# Designing a nanobody against ribose 5-phosphate isomerase B

The target is ribose 5-phosphate isomerase B from Enterococcus.

Target sequence: MRLGIGNDHKGYYLKKTIGYYLKEQLYDFIDLGTSNGFEVVDYSACVEDICKKIQHEEIDGGILIGGTGIGMSICANKYQNIRAALVQDVFSAKIAKERYDANILCLGEQVCGEGSARMIIDVWLQTAFQGNQQTVL

Starting nanobody, numbered sequentially along the chain: QVQLVESGGGLVQAGGSLRLSCAASGFTSRIFLTAWYRQAPGKEREWVAAIFDKNGRTKYADSVKGRFTISRDNAKNTVYLQMNSLKPEDTAVYYCYVLSDNPYWGQGTQVTVSA

Computed backbone of the complex, before any changes:
Amino acid sequence: MRLGIGNDHKGYYLKKTIGYYLKEQLYDFIDLGTSNGFEVVDYSACVEDICKKIQHEEIDGGILIGGTGIGMSICANKYQNIRAALVQDVFSAKIAKERYDANILCLGEQVCGEGSARMIIDVWLQTAFQGNQQTVL
Amino acid sequence: QVQLVESGGGLVQAGGSLRLSCAASGFTSRIFLTAWYRQAPGKEREWVAAIFDKNGRTKYADSVKGRFTISRDNAKNTVYLQMNSLKPEDTAVYYCYVLSDNPYWGQGTQVTVSA
């Protein structure tokens, strides 16, 4: 599974930690996020980049990291064929993939600890979609 | 009905060891993972270690890696957390967590590490 990671300035340090973790675990990913955590950036550009790469099949899924992740989730879900899930625990991560086939995971550095974020990502990646969506969204 | 019973907490001196147990019963759905979380006074609950049921893979928070070991005894349906080289910073209530069809939490067991 090929992953893209994006962030705004509020999610930079969690993104760095996740990037190191994904490399250590030998996941195939590209870092499409910022190079520092102090310059204020508009998250909409990062969201667009990841969403379009999914739509064009350049990556299979994305991880978007903000302060809370809420804005990224709302923004990403306006893109066609994007199913972005804002999650804060491993149960929500499992449901997001299992029930809804989420292709983007949204996280918040202000609401997720580093260890919890790693576990959330592992659960999302290891969960299989069950073959249908629960309802028309 | 689902029950999680933690045991093995207590008071120990720094550098010492404790072994926590989480005995699971009443599950009718497959367990996806079992984990340990902890909560120190005045802090948010944090993840410590996990074991995935399917492949037995273990994961650890950086703060405990190399000192703690999570393991599973399938015959007893029990998950253990072996805690070595304990530090005062490890003082917390430790919670067993099981994810299957739903999330399930144990009631917690106190671990206190004195200087």
């Amino acid at each position: 599974m090929r992953l893209g990671i994006g962030n705004d300035h509020k999610g930079y340090y969690l993104k760095k930690t996740i990037g190191y973790y994904l490399k250590e675990q030998l996941y195939d990913f590209i870092d499409l996020g910022t190079s520092n955590g102090f310059e204020v950036v508009d998250y909409s550009a990062c969201v667009e980049d990841i969403c379009k790469k999914i739509q064009h099949e350049e990556i299979d899924g994305g991880i978007l990291i903000g302060g809370t992740g809420i804005g990224m989730s709302i923004c990403a879900n306006k893109y066609q064929n994007i199913r972005a899930a804002l999650v804060q625990d491993v149960f929500s991560a499992k449901i997001a993939k299992e029930r809804y086939d989420a292709n983007i995971l949204c996280l918040g550095e202000q609401v997720c600890g580093e260890g919890s974020a790693r576990m959330i990502i592992d659960v999302w990646l290891q969960t299989a979609f069950q073959g249908n969506q629960q309802t028309v969204l | 009905q689902v029950q999680l019973v933690e045991s093995g907490g207590g008071l120990v001196q720094a550098g010492g060891s404790l072994r926590l147990s989480c005995a699971a019963s009443g599950f009718t759905s497959r367990i996806f993972l079992t984990a340990w979380y902890r909560q120190a006074p005045g802090k948010e609950r944090e993840w410590v270690a996990a074991i995935f049921d399917k492949n037995g893979r273990t994961k650890y928070a950086d703060s405990v890696k190399g000192r703690f070991t999570i393991s599973r005894d399938n015959a007893k349906n029990t998950v253990y957390l072996q805690m070595n080289s304990l530090k005062p910073e490890d003082t917390a209530v430790y919670y067993c967590y099981v994810l299957s069809d739903n999330p399930y939490w144990g009631q917690g067991t106190q671990v206190t590490v004195s200087a």

All structures and binding outcomes here are computed predictions, and none has been measured in the laboratory.

## CDR3 and CDR2

What happens when the binder's CDR3 takes L99A and P103F together?

Prediction: Computed binding falls sharply. Originally, Leu99 rests against the target's Val90, Phe91 and Lys94, and Pro103 against Phe91. The variant has no reliable placement on the target. Alanine may leave a hollow or phenylalanine may crowd the loop, but the pair cannot tell us which.

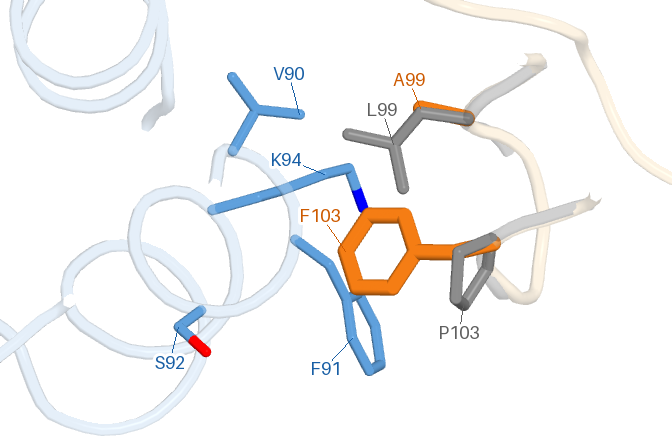
L99A and P103F overlaid on the earlier pose near target Val90, Phe91 and Lys94, with old side chains gray, new ones orange and target residues blue. Dashes in these pictures mark polar contacts in a single prediction; the discussion ignores those that don't recur across predictions.

What does one added hydroxyl, F52Y in CDR2, do?

Prediction: This design ranks better. Phe52 lies against the target's Met119, Val123 and Gln126. Tyr52 keeps Gln126 and both touches and hydrogen-bonds to Asp122, so a polar-tipped ring seems to suit this partly polar surface. This becomes the working design.

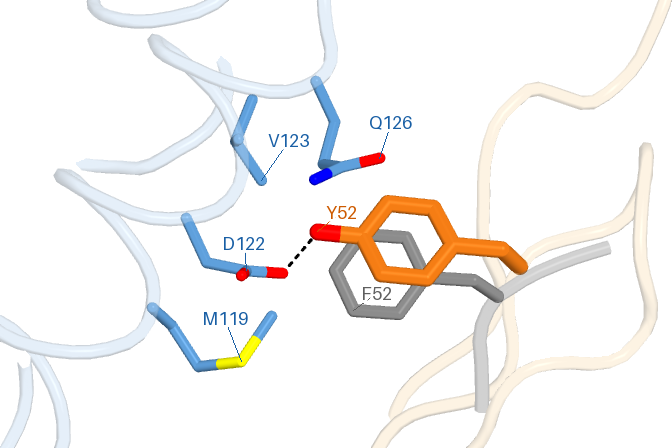
F52Y beside target Met119, Asp122, Val123 and Gln126.

Suppose CDR2 now takes Y52Q and R57K?

Prediction: The result is far inferior by the score. Tyr52 had engaged the target's Asp122 and Gln126, while Arg57 only grazed Gln126. No dependable pose remains. Glutamine can hydrogen-bond but lacks a ring's broad face, a plausible cost, although Lys57 may contribute.

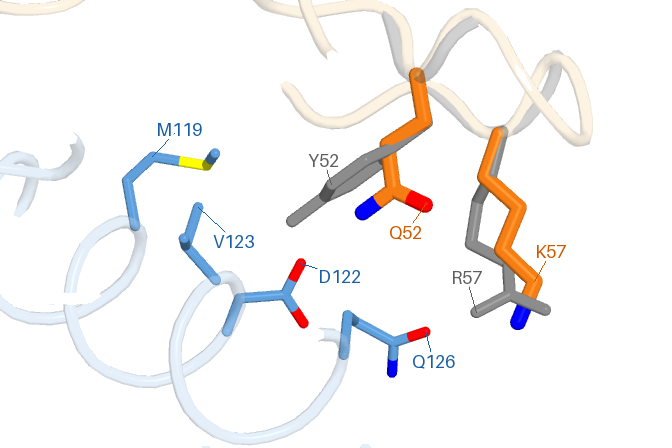
Y52Q and R57K overlaid on the earlier pose near target Asp122 and Gln126.

## Around the target's Phe91, Lys94 and Val123

How does the working design respond to P103E in CDR3?

Prediction: It ranks much worse. Pro103 had leaned on the target's Phe91, and with glutamate the complex becomes uncertain. In this setting, the loop may depend on proline's rigidity.

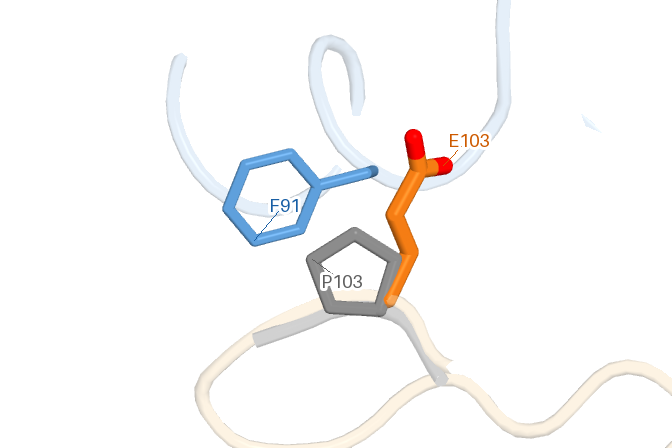
P103E beside target Phe91.

And S100R, in the same loop?

Prediction: Computed binding goes down. Serine and arginine alike only brush the target's Lys94. A positive charge near lysine could be unfavorable, but the contacts do not explain the drop.

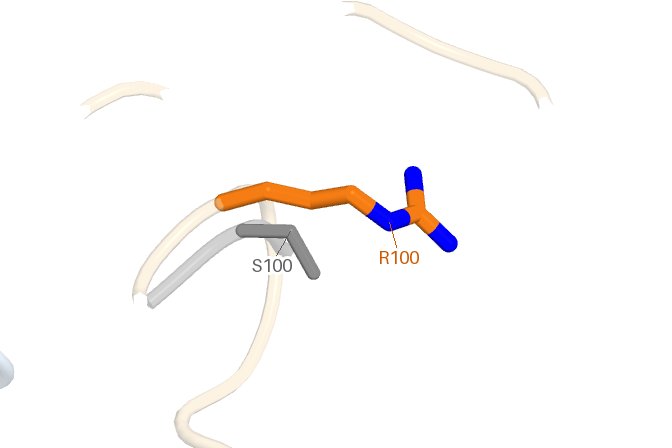
S100R, with no target residue close enough to be drawn.

What about L33E in CDR1?

Prediction: The change is predicted to diminish binding greatly. Leu33 only skims the target's Val123, yet with glutamate there is no trustworthy pose. Burying a charge beside a nonpolar surface is probably costly.

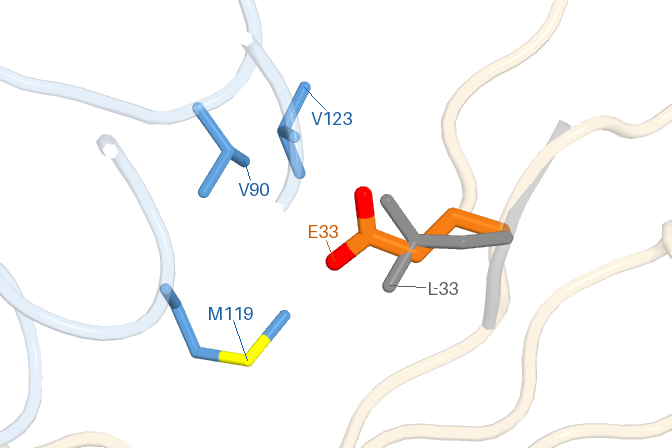
L33E overlaid on the earlier pose near target Val90, Met119 and Val123.

## Around the target's Arg118 and Met119

What follows from K59Y in CDR2?

Prediction: Computed binding goes up. Lys59 had a hydrogen bond to the target's Gln25, a salt bridge to Asp122 and contact with Met119. Tyr59 lies along Arg118, Met119 and Asp122 and hydrogen-bonds to Asp122. Its neutral ring plausibly suits both the methionine and the nearby positive charge.

The wider interface shifts too. The binder's Leu33 gains the target's Val90 and Met119, and Trp47 gains Ser116. Meanwhile, Phe32 loses Val123, Ala50 draws back from Met119, and Tyr52 gives up its hydrogen bond to Asp122. K59Y joins F52Y in the working design.

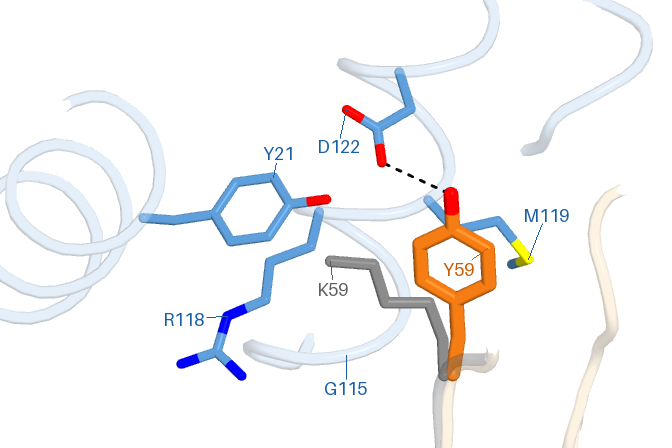
K59Y near target Arg118, Met119 and Asp122, with the old binder overlaid on the new pose.

How do Y59R in CDR2 and L99F in CDR3 fare together?

Prediction: They rank far worse, and no convincing pose emerges. Arginine replaces the ring beside the target's Arg118, Met119 and Asp122, risking repulsion from Arg118. Phenylalanine may be too bulky for leucine's place against Val90, Phe91 and Lys94. Either could be responsible.

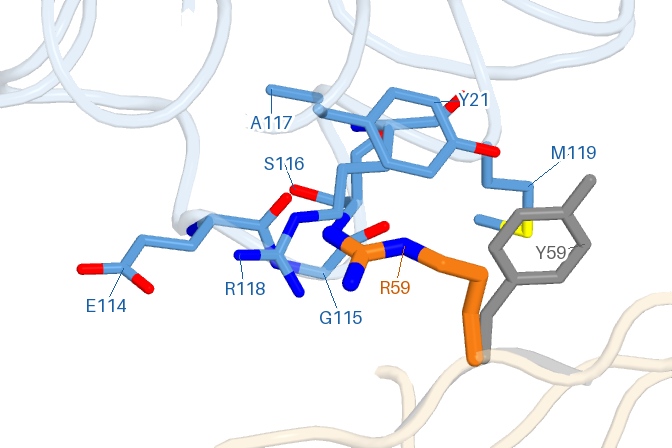
Y59R overlaid on the earlier pose near target Glu114, Arg118 and Met119.

## CDR1 and CDR3

What if F32I in CDR1 accompanies P103E in CDR3?

Prediction: The pair is superior by the score. Like their predecessors, Ile32 touches the target's Lys94 and Glu103 touches Phe91. The differences lie elsewhere: the binder's Tyr52 gains contact with Asp122, Leu99 reaches Val123, and the backbone of Asp101 hydrogen-bonds to Lys94, while Leu33 loses Val90.

The loops may be settling more snugly, but neither change can claim the credit alone. P103E fared badly before Tyr59 and Ile32 were present, so its effect appears to depend on context. Both changes enter the working design.

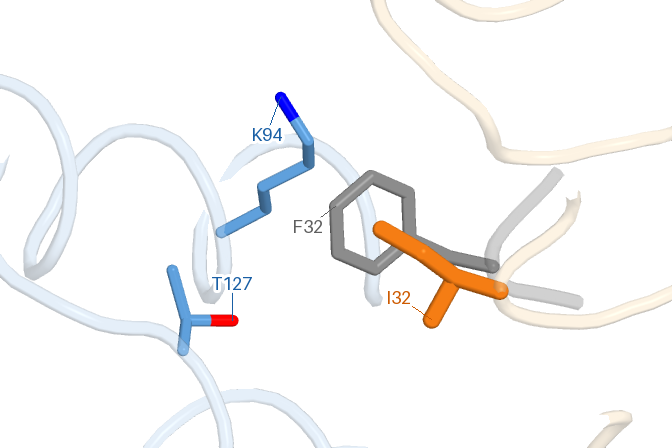
F32I beside target Lys94 and Thr127.

What comes of two conservative changes, I32V and L99I?

Prediction: Computed binding declines. Val32 still meets the target's Lys94, and Ile99 keeps Val90, Phe91 and Lys94 but misses Val123. The binder also loses the contacts of Tyr52 with Asp122 and Tyr97 with Val90, plus Asp101's hydrogen bond, though Leu33 regains Val90. Exact shape seems to matter at one or both positions.

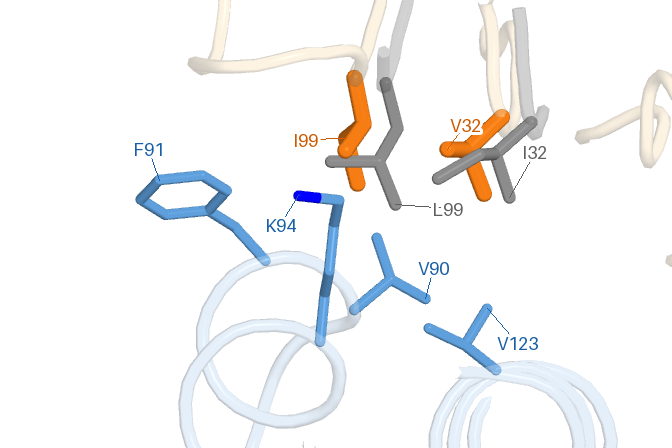
I32V and L99I near target Val90, Phe91, Lys94 and Val123.

Where does L33V leave the design?

Prediction: It ranks worse. Leu33 sits against the target's Met119, whereas the shorter valine only grazes Met119 and Val123. The binder's Tyr52 loses Asp122 and Leu99 loses Val123, suggesting that leucine's reach supports the surrounding fit.

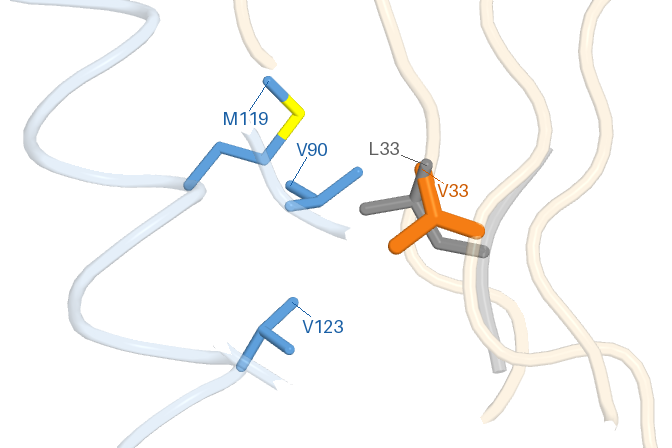
L33V near target Val90, Met119 and Val123.

What is the effect of a larger ring, Y97W, in CDR3?

Prediction: Computed binding drops steeply. Both rings touch the target's Val90, but with tryptophan the binder's Leu99 loses Val90 and Val123, and Trp47 loses Ser116. The extra bulk may prop the surfaces apart.

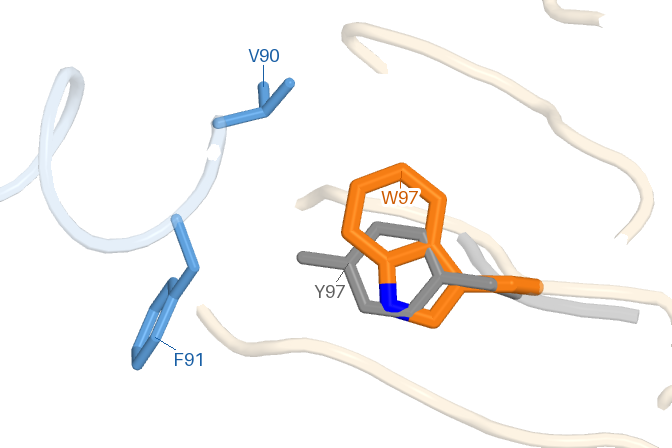
Y97W beside target Val90 and Phe91.

And if L33G removes that CDR1 side chain altogether?

Prediction: This design is markedly inferior by the score. Nothing replaces leucine against the target's Met119, and the binder has no reliable placement. Together with glutamate and valine, this suggests that position 33 needs a sizeable nonpolar side chain.

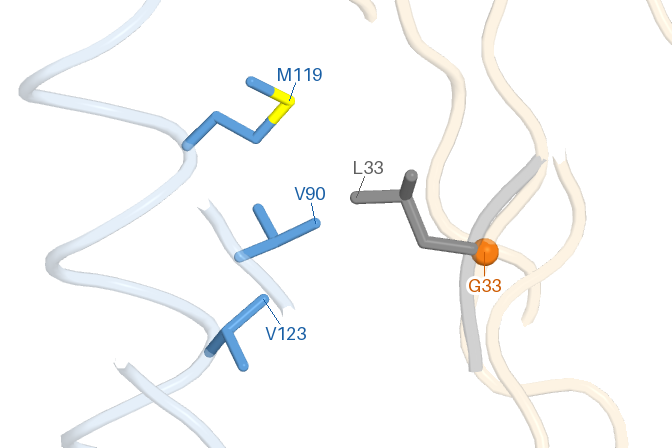
L33G overlaid on the earlier pose near target Val90, Met119 and Val123.

## CDR2 and the target's Asp122

What happens when A50W and Y52L redistribute the bulk in CDR2?

Prediction: The pair ranks much worse. Ala50 scarcely reaches the target's Met119, while Trp50 presses on Met119 and Val90. Leu52 keeps only Asp122 of tyrosine's partners, dropping Val123 and Gln126. The binder's Leu33, Trp47 and Arg57 lose Met119, Ser116 and Asp122, respectively. Crowding, the missing ring or both may outweigh the new contacts.

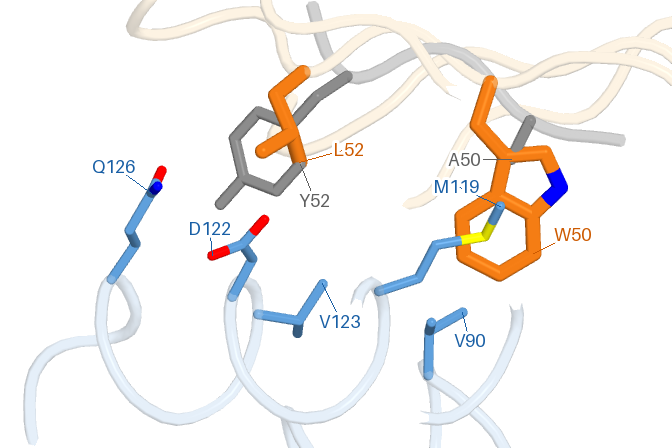
A50W and Y52L near target Val90, Met119, Asp122, Val123 and Gln126.

What does R57G do in the same loop?

Prediction: It is expected to diminish binding. Once peripheral, Arg57 now hydrogen-bonds to the target's Tyr21 and Gln25, lies against Gln25 and Asp122, and forms a salt bridge with Asp122. Glycine makes no lasting contact, and the binder's Tyr52 also loses Asp122. The missing polar network probably explains the decline.

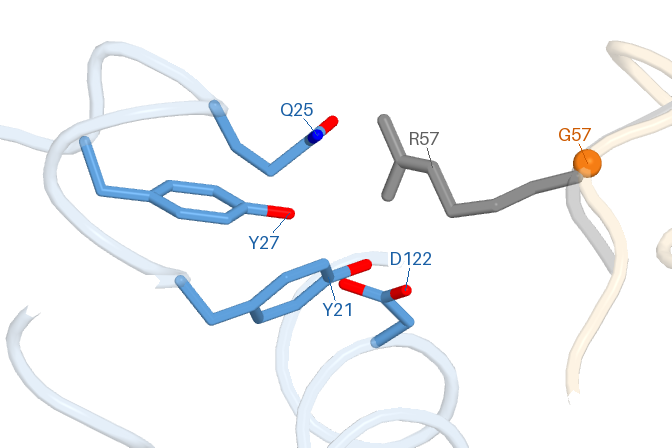
R57G near target Tyr21, Gln25, Tyr27 and Asp122.

What if Y59K restores the original lysine?

Prediction: Computed binding plunges. Tyrosine's contacts with the target's Arg118, Met119 and Asp122 give way to an uncertain pose. Lysine was tolerated at the start, so the current arrangement seems to rely on the ring.

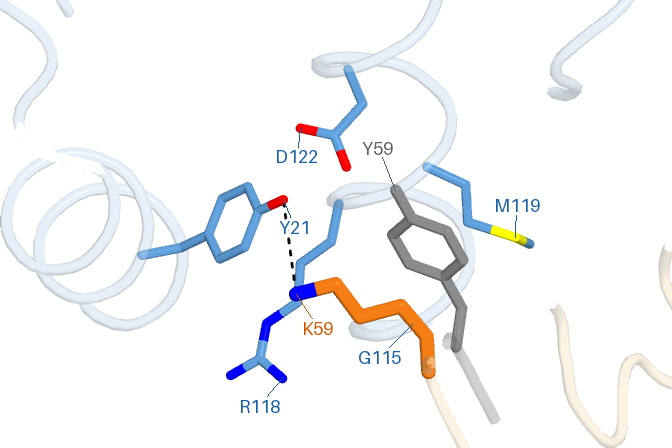
Y59K near target Tyr21, Arg118, Met119 and Asp122.

## What this target wants

The best design carries F32I, F52Y, K59Y and P103E. It ranks far better than the start, and its interface is predicted with confidence.

Final sequence: QVQLVESGGGLVQAGGSLRLSCAASGFTSRIILTAWYRQAPGKEREWVAAIYDKNGRTYYADSVKGRFTISRDNAKNTVYLQMNSLKPEDTAVYYCYVLSDNEYWGQGTQVTVSA

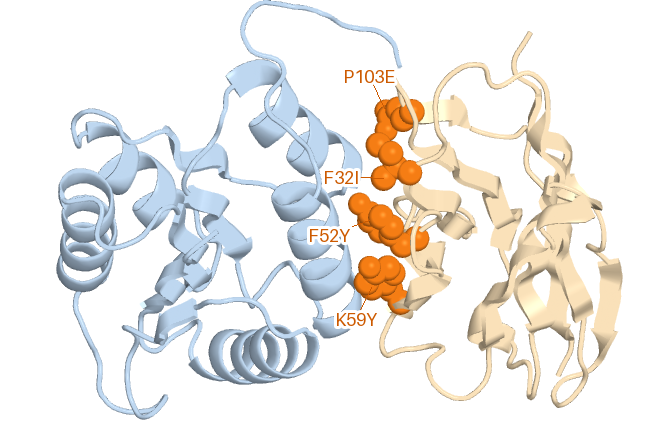
The final complex, with the target pale blue, the binder pale orange and the side chains that differ from the start as orange spheres.

Around the target's Asp122, the predictions favor binder tyrosines at 52 and 59, with Tyr59 also covering Arg118 and Met119. They favor arginine at 57, linking Asp122 to Tyr21 and Gln25.

Over the nonpolar patch, they favor well-fitted side chains: the binder's Leu33 on the target's Met119, Tyr97 on Val90, and Leu99 across Val90, Phe91, Lys94 and Val123. Framework Trp47, never varied, covers Gly115, Ser116 and Met119. Ile32 and Glu103 are supported as a pair, and the backbone at 100 and 101 hydrogen-bonds to the target's Lys94.

The predictions disfavor a shorter or acidic residue at binder position 33, tryptophan at 97, arginine at 100, glycine at 57 and a return to lysine at 59. Replacing Tyr52 or Leu99 also ranks worse, though each is only replaced alongside a second change.